# Mutating a minibinder against a nuclear transport factor 2 family protein

The target was a nuclear transport factor 2 family protein from Phyllobacteriaceae, possibly a single domain of it. Its site lay between helices and strands, lined with aromatic and aliphatic side chains alongside acidic and polar ones.

Target sequence: MPPLTKMPTPFIWVAAALLTNAAVLPMTGPAAANGDLPAPVQTWYGALGAVDRSALEDVLADDARIDLRDLGIVQTRDEFLDSLDAWAEANKNAEILTRPGKATGNNAIAVEVCYRFPSNEVLFEETFELTGEKITRSVQQQLSENCEGF

Starting minibinder, 69 residues: MKIKVRFSRLLLPILYAFPFSDDPVELEVKYKGKTYYFEFTNGNIRIYTDDGKEFSSIKEFKKDIKRRR

Computed backbone of the complex, before any changes:
């Protein structure tokens, strides 16, 4: 049996890339953009979809600030958590779809998020600043009333 | 149905959830001593306040909140 599927480092340069690529990028899930997101941001959108108050509490820093750019208001962590009952009702038949956002600078992670409901949709850009495993600041700004490209 | 909505990051997504629901939906949002009411029926939206002001759209509601912040 040729021992030759074993590739010494010097000439792996060509062949190993094929094997490694095929094995390493298994579809970090349907949201390849989600697979690129930091764990706290992935938790955030998963918890919104599940209406998981405990997970949302855990991912927000105690002093987190949420900038509602469309309304000109900065909201606290506790003010956000108080809104989850109404969200549960809106979210019964919703989909939350994400892709990489365009905002740059300042260590912020940008996400374009489509909130899709049975008969309507809205597109936002939401950004997240992290400290450790916690979200310390987030900015929300509406981009459109349709989720073109999702 | 009637829903009280806290002023939050989720407010705007919630306002887009109900405009075309089969059943009438009423939302009540309080901000700085003023109450905003949203009535959704068959694709129509009516937005008004406890002091009698009306808004033609969610966009106009957002402008009023931003002016009052």

The binder's first helix and the preceding loop lay against target Trp44, Phe80, Trp87 and Phe124, while its second helix met target Leu71. Every structure and effect on binding described here came from calculation rather than experiment. Each variant carried mutations in the binder and was compared with the working design, the best found up to that point.

## The two binder helices and their flanking loops

With p.Phe18Leu/p.Ile65Met, predicted binding was unchanged, and the starting design stayed. In the first helix, Leu18 rested against target Glu89 and Ala90 as phenylalanine had. In the second, Met65 kept target Leu71 and added Ile73, but binder Phe7 and Lys62 lost touch with that leucine.

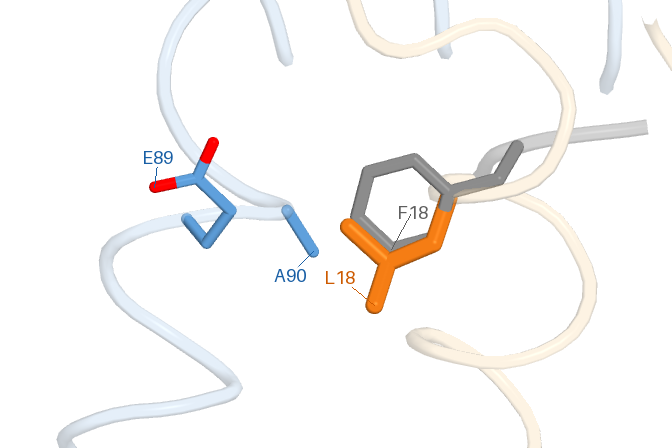
The p.Phe18Leu site beside target Glu89 and Ala90, with the old side chain gray, the new one orange and target residues blue. Each close-up shows one of several predicted models, with close polar atoms joined by dashes; the discussion ignores those that don't recur across predictions.

The variant p.Arg6Asn/p.Leu10Val ranked about level and was set aside. Loop residue Asn6 only grazed the target, where arginine had lain against its Asp82 and Ser83. In the first helix, Val10 kept target Trp87 but fell short of Leu48 and Phe80. The contacts did not explain why these losses cost so little.

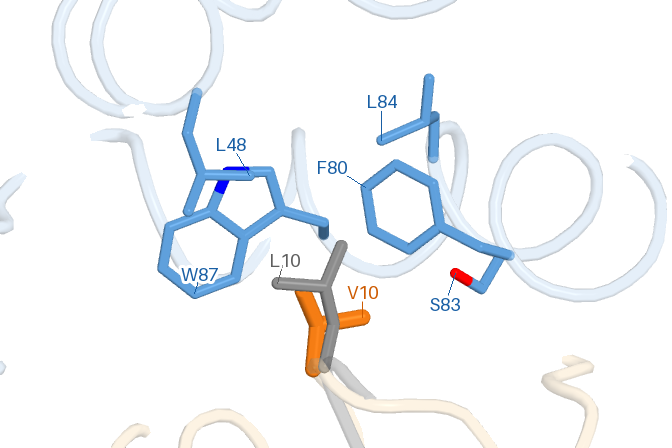
The p.Leu10Val site among target Leu48, Phe80 and Trp87.

On its own, p.Phe18Leu left predicted affinity unchanged and was not kept. Leucine again covered target Glu89 and Ala90, suggesting that this patch did not require an aromatic ring.

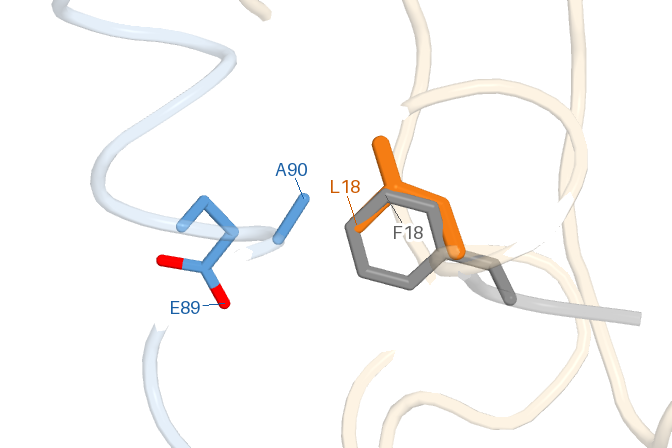
The p.Phe18Leu site with target Glu89 and Ala90.

The pair p.Phe20Gly/p.Lys66Arg improved predicted binding and became the working design. Gly20, in the loop after the first helix, gave up most of phenylalanine's contact with target Ser119 and Asn120. Arg66, in the second helix, kept target Leu71, added Asp70 and hydrogen-bonded to the backbone of target Arg69. Its guanidinium group plausibly suited this acidic edge, although neither mutation was tested alone.

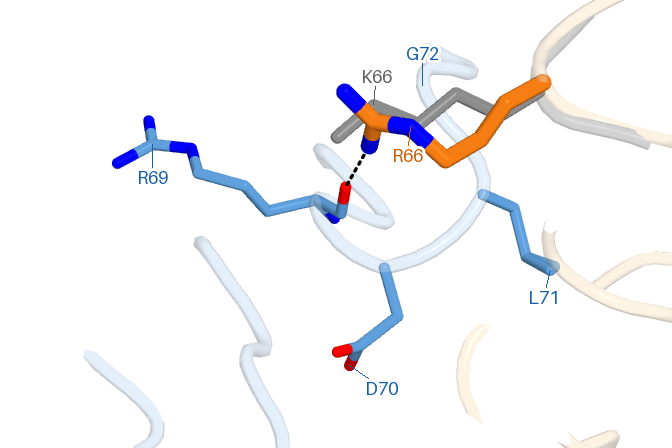
The p.Lys66Arg site near target Arg69, Asp70 and Leu71.

The variant p.Leu10Val/p.Phe18Ile ranked far lower. It could not be placed reliably on the target, so its contacts were unknown. Since Val10 had been tolerated earlier, suspicion fell on Ile18 or on the combination, which put two β-branched residues, generally less comfortable in helices than leucine, into the first helix.

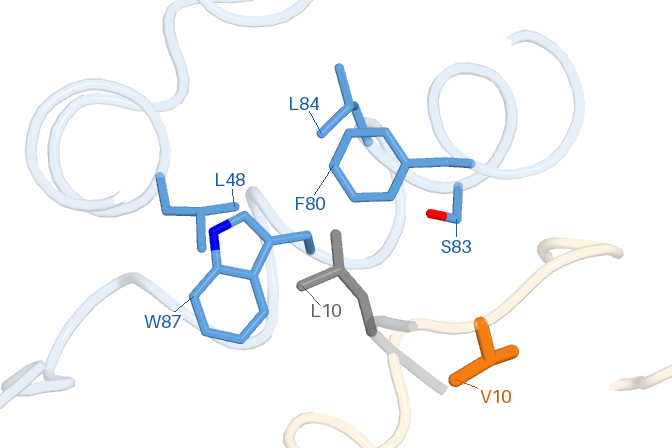
The p.Leu10Val site, with the variant superimposed on the earlier design's pose, near target Leu48, Phe80 and Trp87.

Predicted binding was reduced by p.Arg6Glu/p.Ala17His. Glu6 lost the contact with target Asp82, perhaps through repulsion between like charges. In the first helix, Ala17 had fitted against target Ala90 and Phe117, whereas the bulkier histidine kept only the latter, and binder Tyr16 and Phe18 shed contacts too. Either mutation could have been responsible.

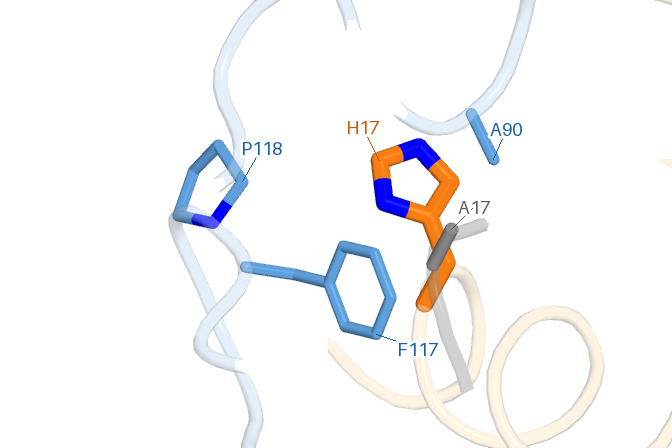
The p.Ala17His site with target Ala90, Phe117 and Pro118.

The calculation disfavored p.Ile14Val/p.Arg66Gln. The shorter Val14, in the first helix, retained target Trp87 and Ala90 but lost Ala86. Gln66 still made a backbone hydrogen bond, now to target Asp70, but offered that acid no positive charge. Both thinner packing and lost attraction were plausible costs.

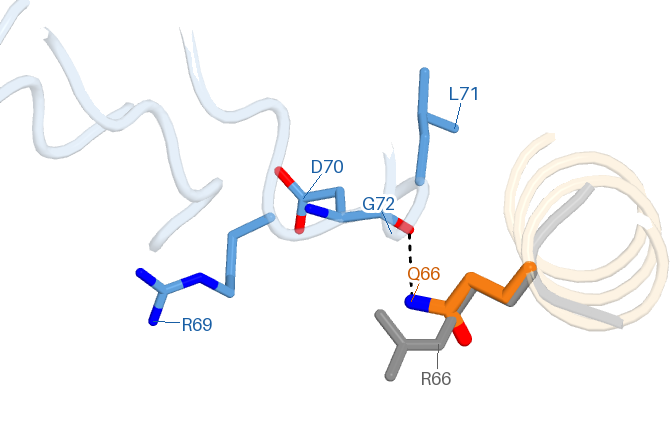
The p.Arg66Gln site beside target Arg69, Asp70 and Leu71.

With p.Pro19Lys/p.Arg69Asn, predicted affinity was higher, and both mutations were carried forward. Pro19 had hardly reached target Asn120, whereas lysine formed a salt bridge with target Glu145 and may also have suited the first helix better. At the binder's C-terminus, Asn69 replaced simple contact with target Gly72 by hydrogen bonds to the backbone of target Leu71 and Gly72. The comparison did not separate the two effects.

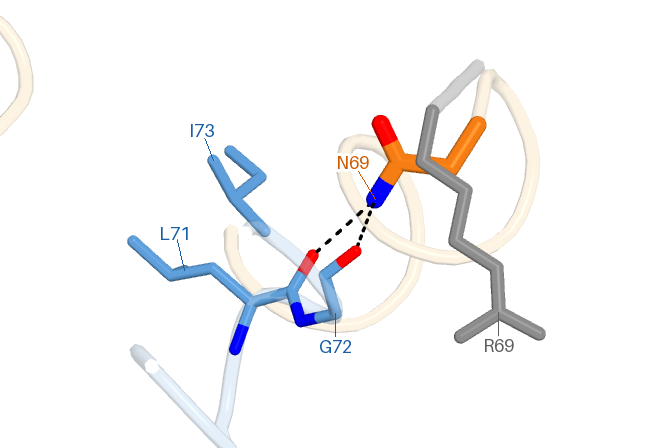
The p.Arg69Asn site with target Leu71, Gly72 and Ile73.

## The face of the first helix and its neighbors

The variant p.Val5Ile/p.Tyr16His was predicted to bind worse. Ile5, in the first strand, kept target Ala86 and added Ser83. His16 preserved the backbone hydrogen bond to target Asn120 but lost tyrosine's hydrogen bonds to target Gln142 and Glu145. The shorter ring probably could not reach as the tyrosine hydroxyl had, though a cost from Ile5 was not excluded.

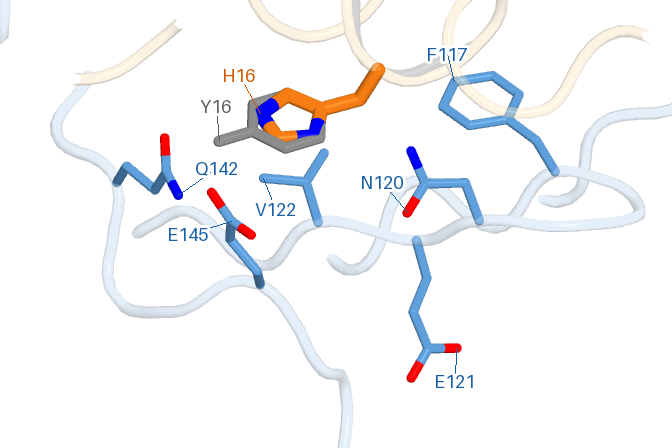
The p.Tyr16His site among target Asn120, Val122, Gln142 and Glu145.

For p.Arg6Gln/p.Phe18Ser, predicted binding was sharply reduced. Gln6 still touched target Asp82, but Ser18 made no lasting contact where phenylalanine had covered target Glu89 and Ala90. Binder Ile3 and Ser8 also lost contacts. Given the tolerance for leucine, the loss of nonpolar bulk at position 18 seemed the likelier cause.

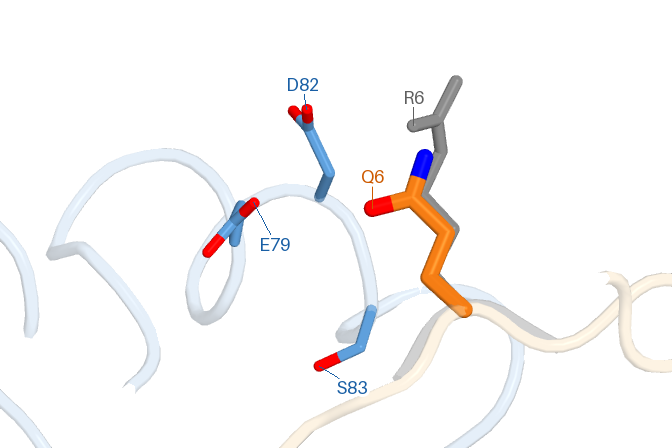
The p.Arg6Gln site near target Glu79, Asp82 and Ser83.

The pair p.Arg9Lys/p.Ala17Gly ranked lower. Lys9, just before the first helix, preserved arginine's salt bridge to target Glu126 and hydrogen bond to Ser138, but no longer reached target Phe128. Gly17 lost target Ala90 and only brushed Phe117, and binder Lys19 lost its salt bridge. Glycine may have both removed a useful methyl group and loosened the helix.

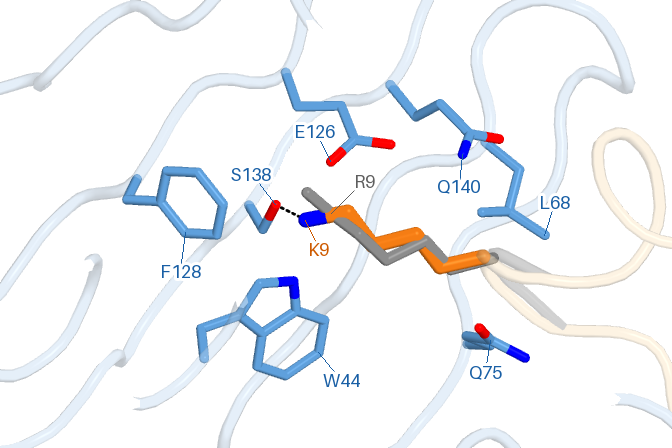
The p.Arg9Lys site with target Trp44, Glu126, Phe128 and Ser138.

The calculation strongly disfavored p.Ala17Gln/p.Lys19Arg. Gln17 kept alanine's partners and added a hydrogen bond to the backbone of target Ala90, while Arg19 kept the bridge to target Glu145 and bonded to Asn120. Although binder Ser8 lost contacts, the interface offered no clear reason for so large a drop. Crowding at position 17 was one possibility.

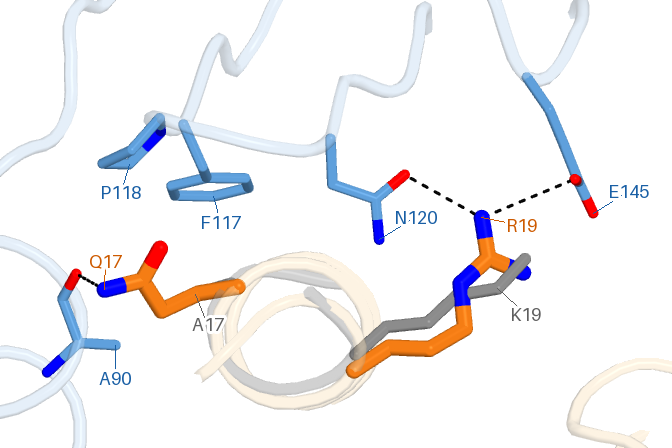
The p.Ala17Gln/p.Lys19Arg sites near target Ala90, Phe117, Asn120 and Glu145.

Predicted affinity was lower with p.Ile14Val/p.Tyr16His. Val14 this time retained target Ala86, Trp87 and Ala90, but His16 again lacked the hydrogen bonds to target Gln142 and Glu145. The repeat strengthened the case for tyrosine without isolating it.

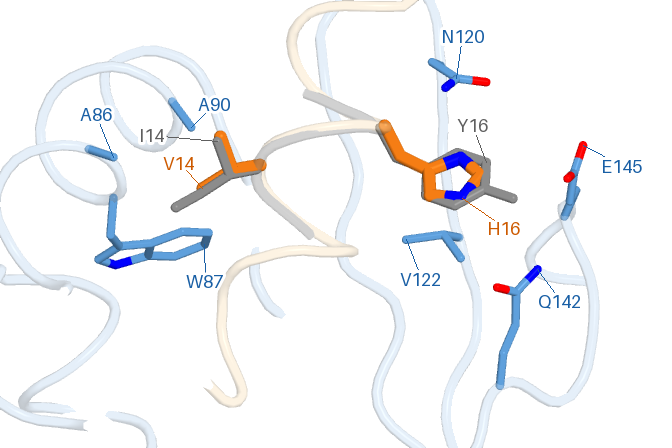
The p.Ile14Val/p.Tyr16His sites with target Ala86, Trp87, Gln142 and Glu145.

## The aromatic pocket and the edge around target Leu71

The single mutation p.Leu10Phe reduced predicted binding. The ring kept leucine's contacts with target Leu48, Phe80 and Trp87 and added Ser83 and Leu84, while binder Asn69 lost its bond to target Gly72. Broader contact did not make a better design, and the reason was unclear.

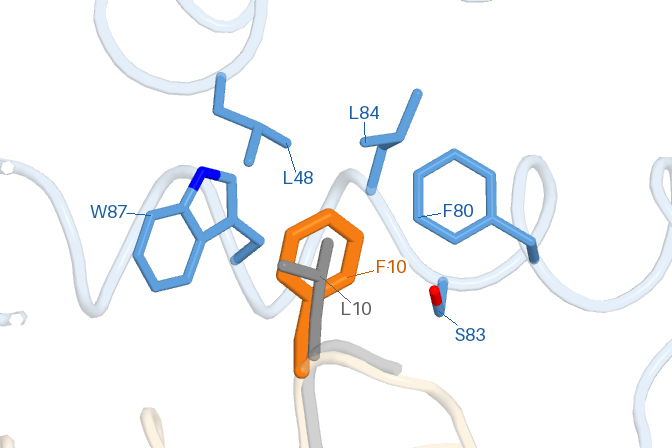
The p.Leu10Phe site among target Leu48, Phe80, Ser83, Leu84 and Trp87.

The pair p.Arg9Phe/p.Leu10Phe ranked higher and became the working design. Phe9 gave up the salt bridge to target Glu126 and the hydrogen bond to Ser138, but lay against target Trp44, Leu48, Leu68 and Phe80, with backbone hydrogen bonds to target Gln75 and Gln140. Phe10 made the same contacts as it had alone. Because Phe10 alone had been disfavored, Phe9 made the difference in this background, probably because the largely nonpolar pocket suited a ring better than a buried charge.

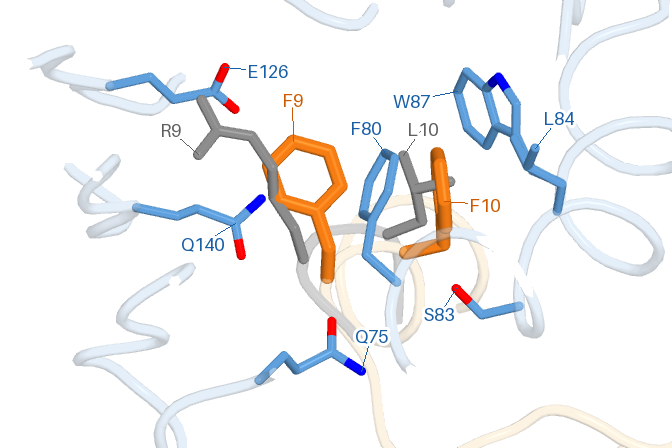
The p.Arg9Phe/p.Leu10Phe sites with target Gln75, Phe80, Trp87, Glu126 and Gln140.

The calculation favored p.Phe7Pro, which joined the working design. Proline kept target Ile73 but let go of Leu71, and binder Arg6 lost its hold on target Asp82 and Ser83. Meanwhile, binder Phe9 gained target Ile66, and binder Pro13 gained target Tyr115. A stiffer loop may have seated these residues better.

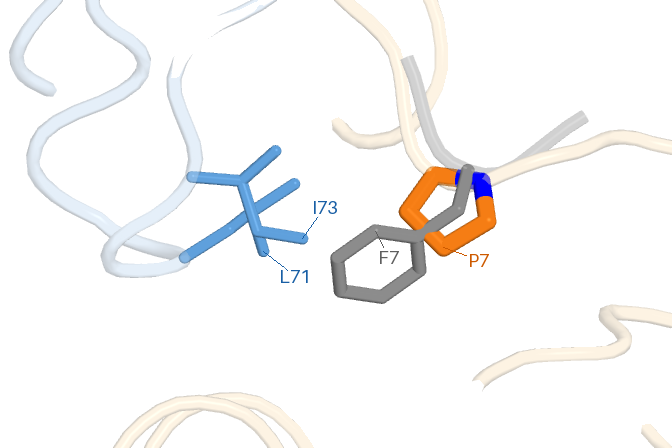
The p.Phe7Pro site beside target Leu71 and Ile73.

The variant p.Phe10Leu/p.Leu12Lys was predicted to bind far worse. Leu10 lost target Ser83 and Leu84, and binder Phe9 lost target Leu48. In the first helix, Leu12 had lain against target Asp70 and Phe124; lysine kept the latter, formed a salt bridge with the former and hydrogen-bonded to target Gln142. Binder Lys62 lost its own bridge to that aspartate, so the new charge may have competed for a partner while the pocket became less well filled.

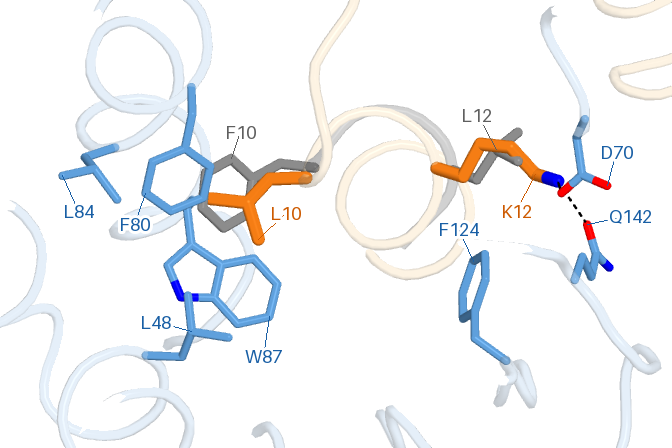
The p.Phe10Leu/p.Leu12Lys sites near target Leu48, Asp70, Leu84, Phe124 and Gln142.

With p.Asn69Gln, predicted binding was unchanged, and asparagine stayed. Glutamine lost the hydrogen bonds to the backbone of target Leu71 and Gly72 and found no stable replacement, suggesting that these terminal bonds contributed little.

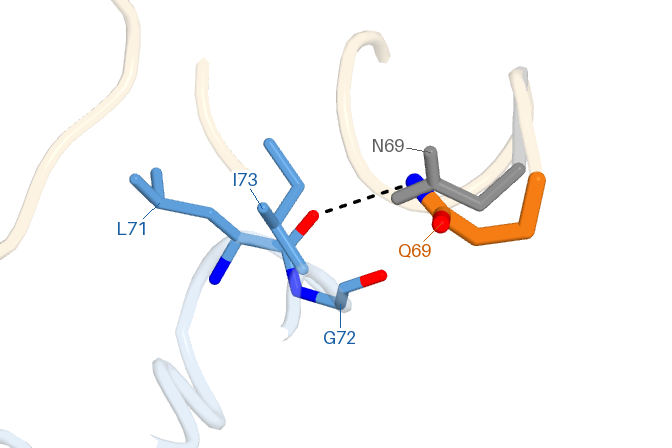
The p.Asn69Gln site with target Leu71, Gly72 and Ile73.

## The whole interface

The best design was p.Phe7Pro/p.Arg9Phe/p.Leu10Phe/p.Pro19Lys/p.Phe20Gly/p.Lys66Arg/p.Arg69Asn. It ranked far higher than the start, and its interface was predicted with confidence.

Final sequence: MKIKVRPSFFLLPILYAFKGSDDPVELEVKYKGKTYYFEFTNGNIRIYTDDGKEFSSIKEFKKDIRRRN

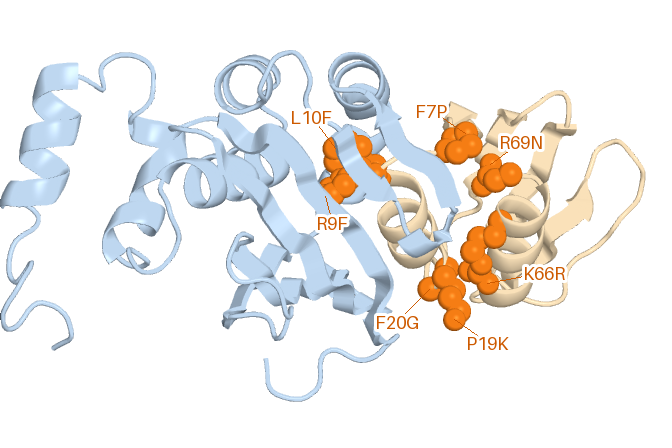
The final complex, with the target pale blue, the binder pale orange and side chains that differ from the start as orange spheres.

The predictions favored a nonpolar core on the binder. Phe9 and Phe10 together filled the pocket around target Trp44, Leu48, Phe80 and Trp87, preceded by proline at binder position 7 and supported by binder Leu12, Pro13 and Ile14. Farther along that helix, the preferred designs had a long, hydrogen-bonding tyrosine at 16, a small alanine at 17, and phenylalanine or leucine at 18.

Around the core, they favored positive charges facing target acids: binder Lys19 at target Glu145, and binder Lys62 and Arg66 at target Asp70. Contacts from binder positions 6, 20 and 69 appeared dispensable.

The binder changes to avoid, mostly inferred from paired mutations, were lysine at 12, valine at 14, histidine at 16, glycine or bulkier polar residues at 17, serine or isoleucine at 18, and loss of the charge at 66. Phe10 was disfavored beside Arg9 yet belonged to a favored pair with Phe9, so the predictions supported choosing pocket neighbors together. Added contacts or hydrogen bonds alone did not ensure better predicted binding.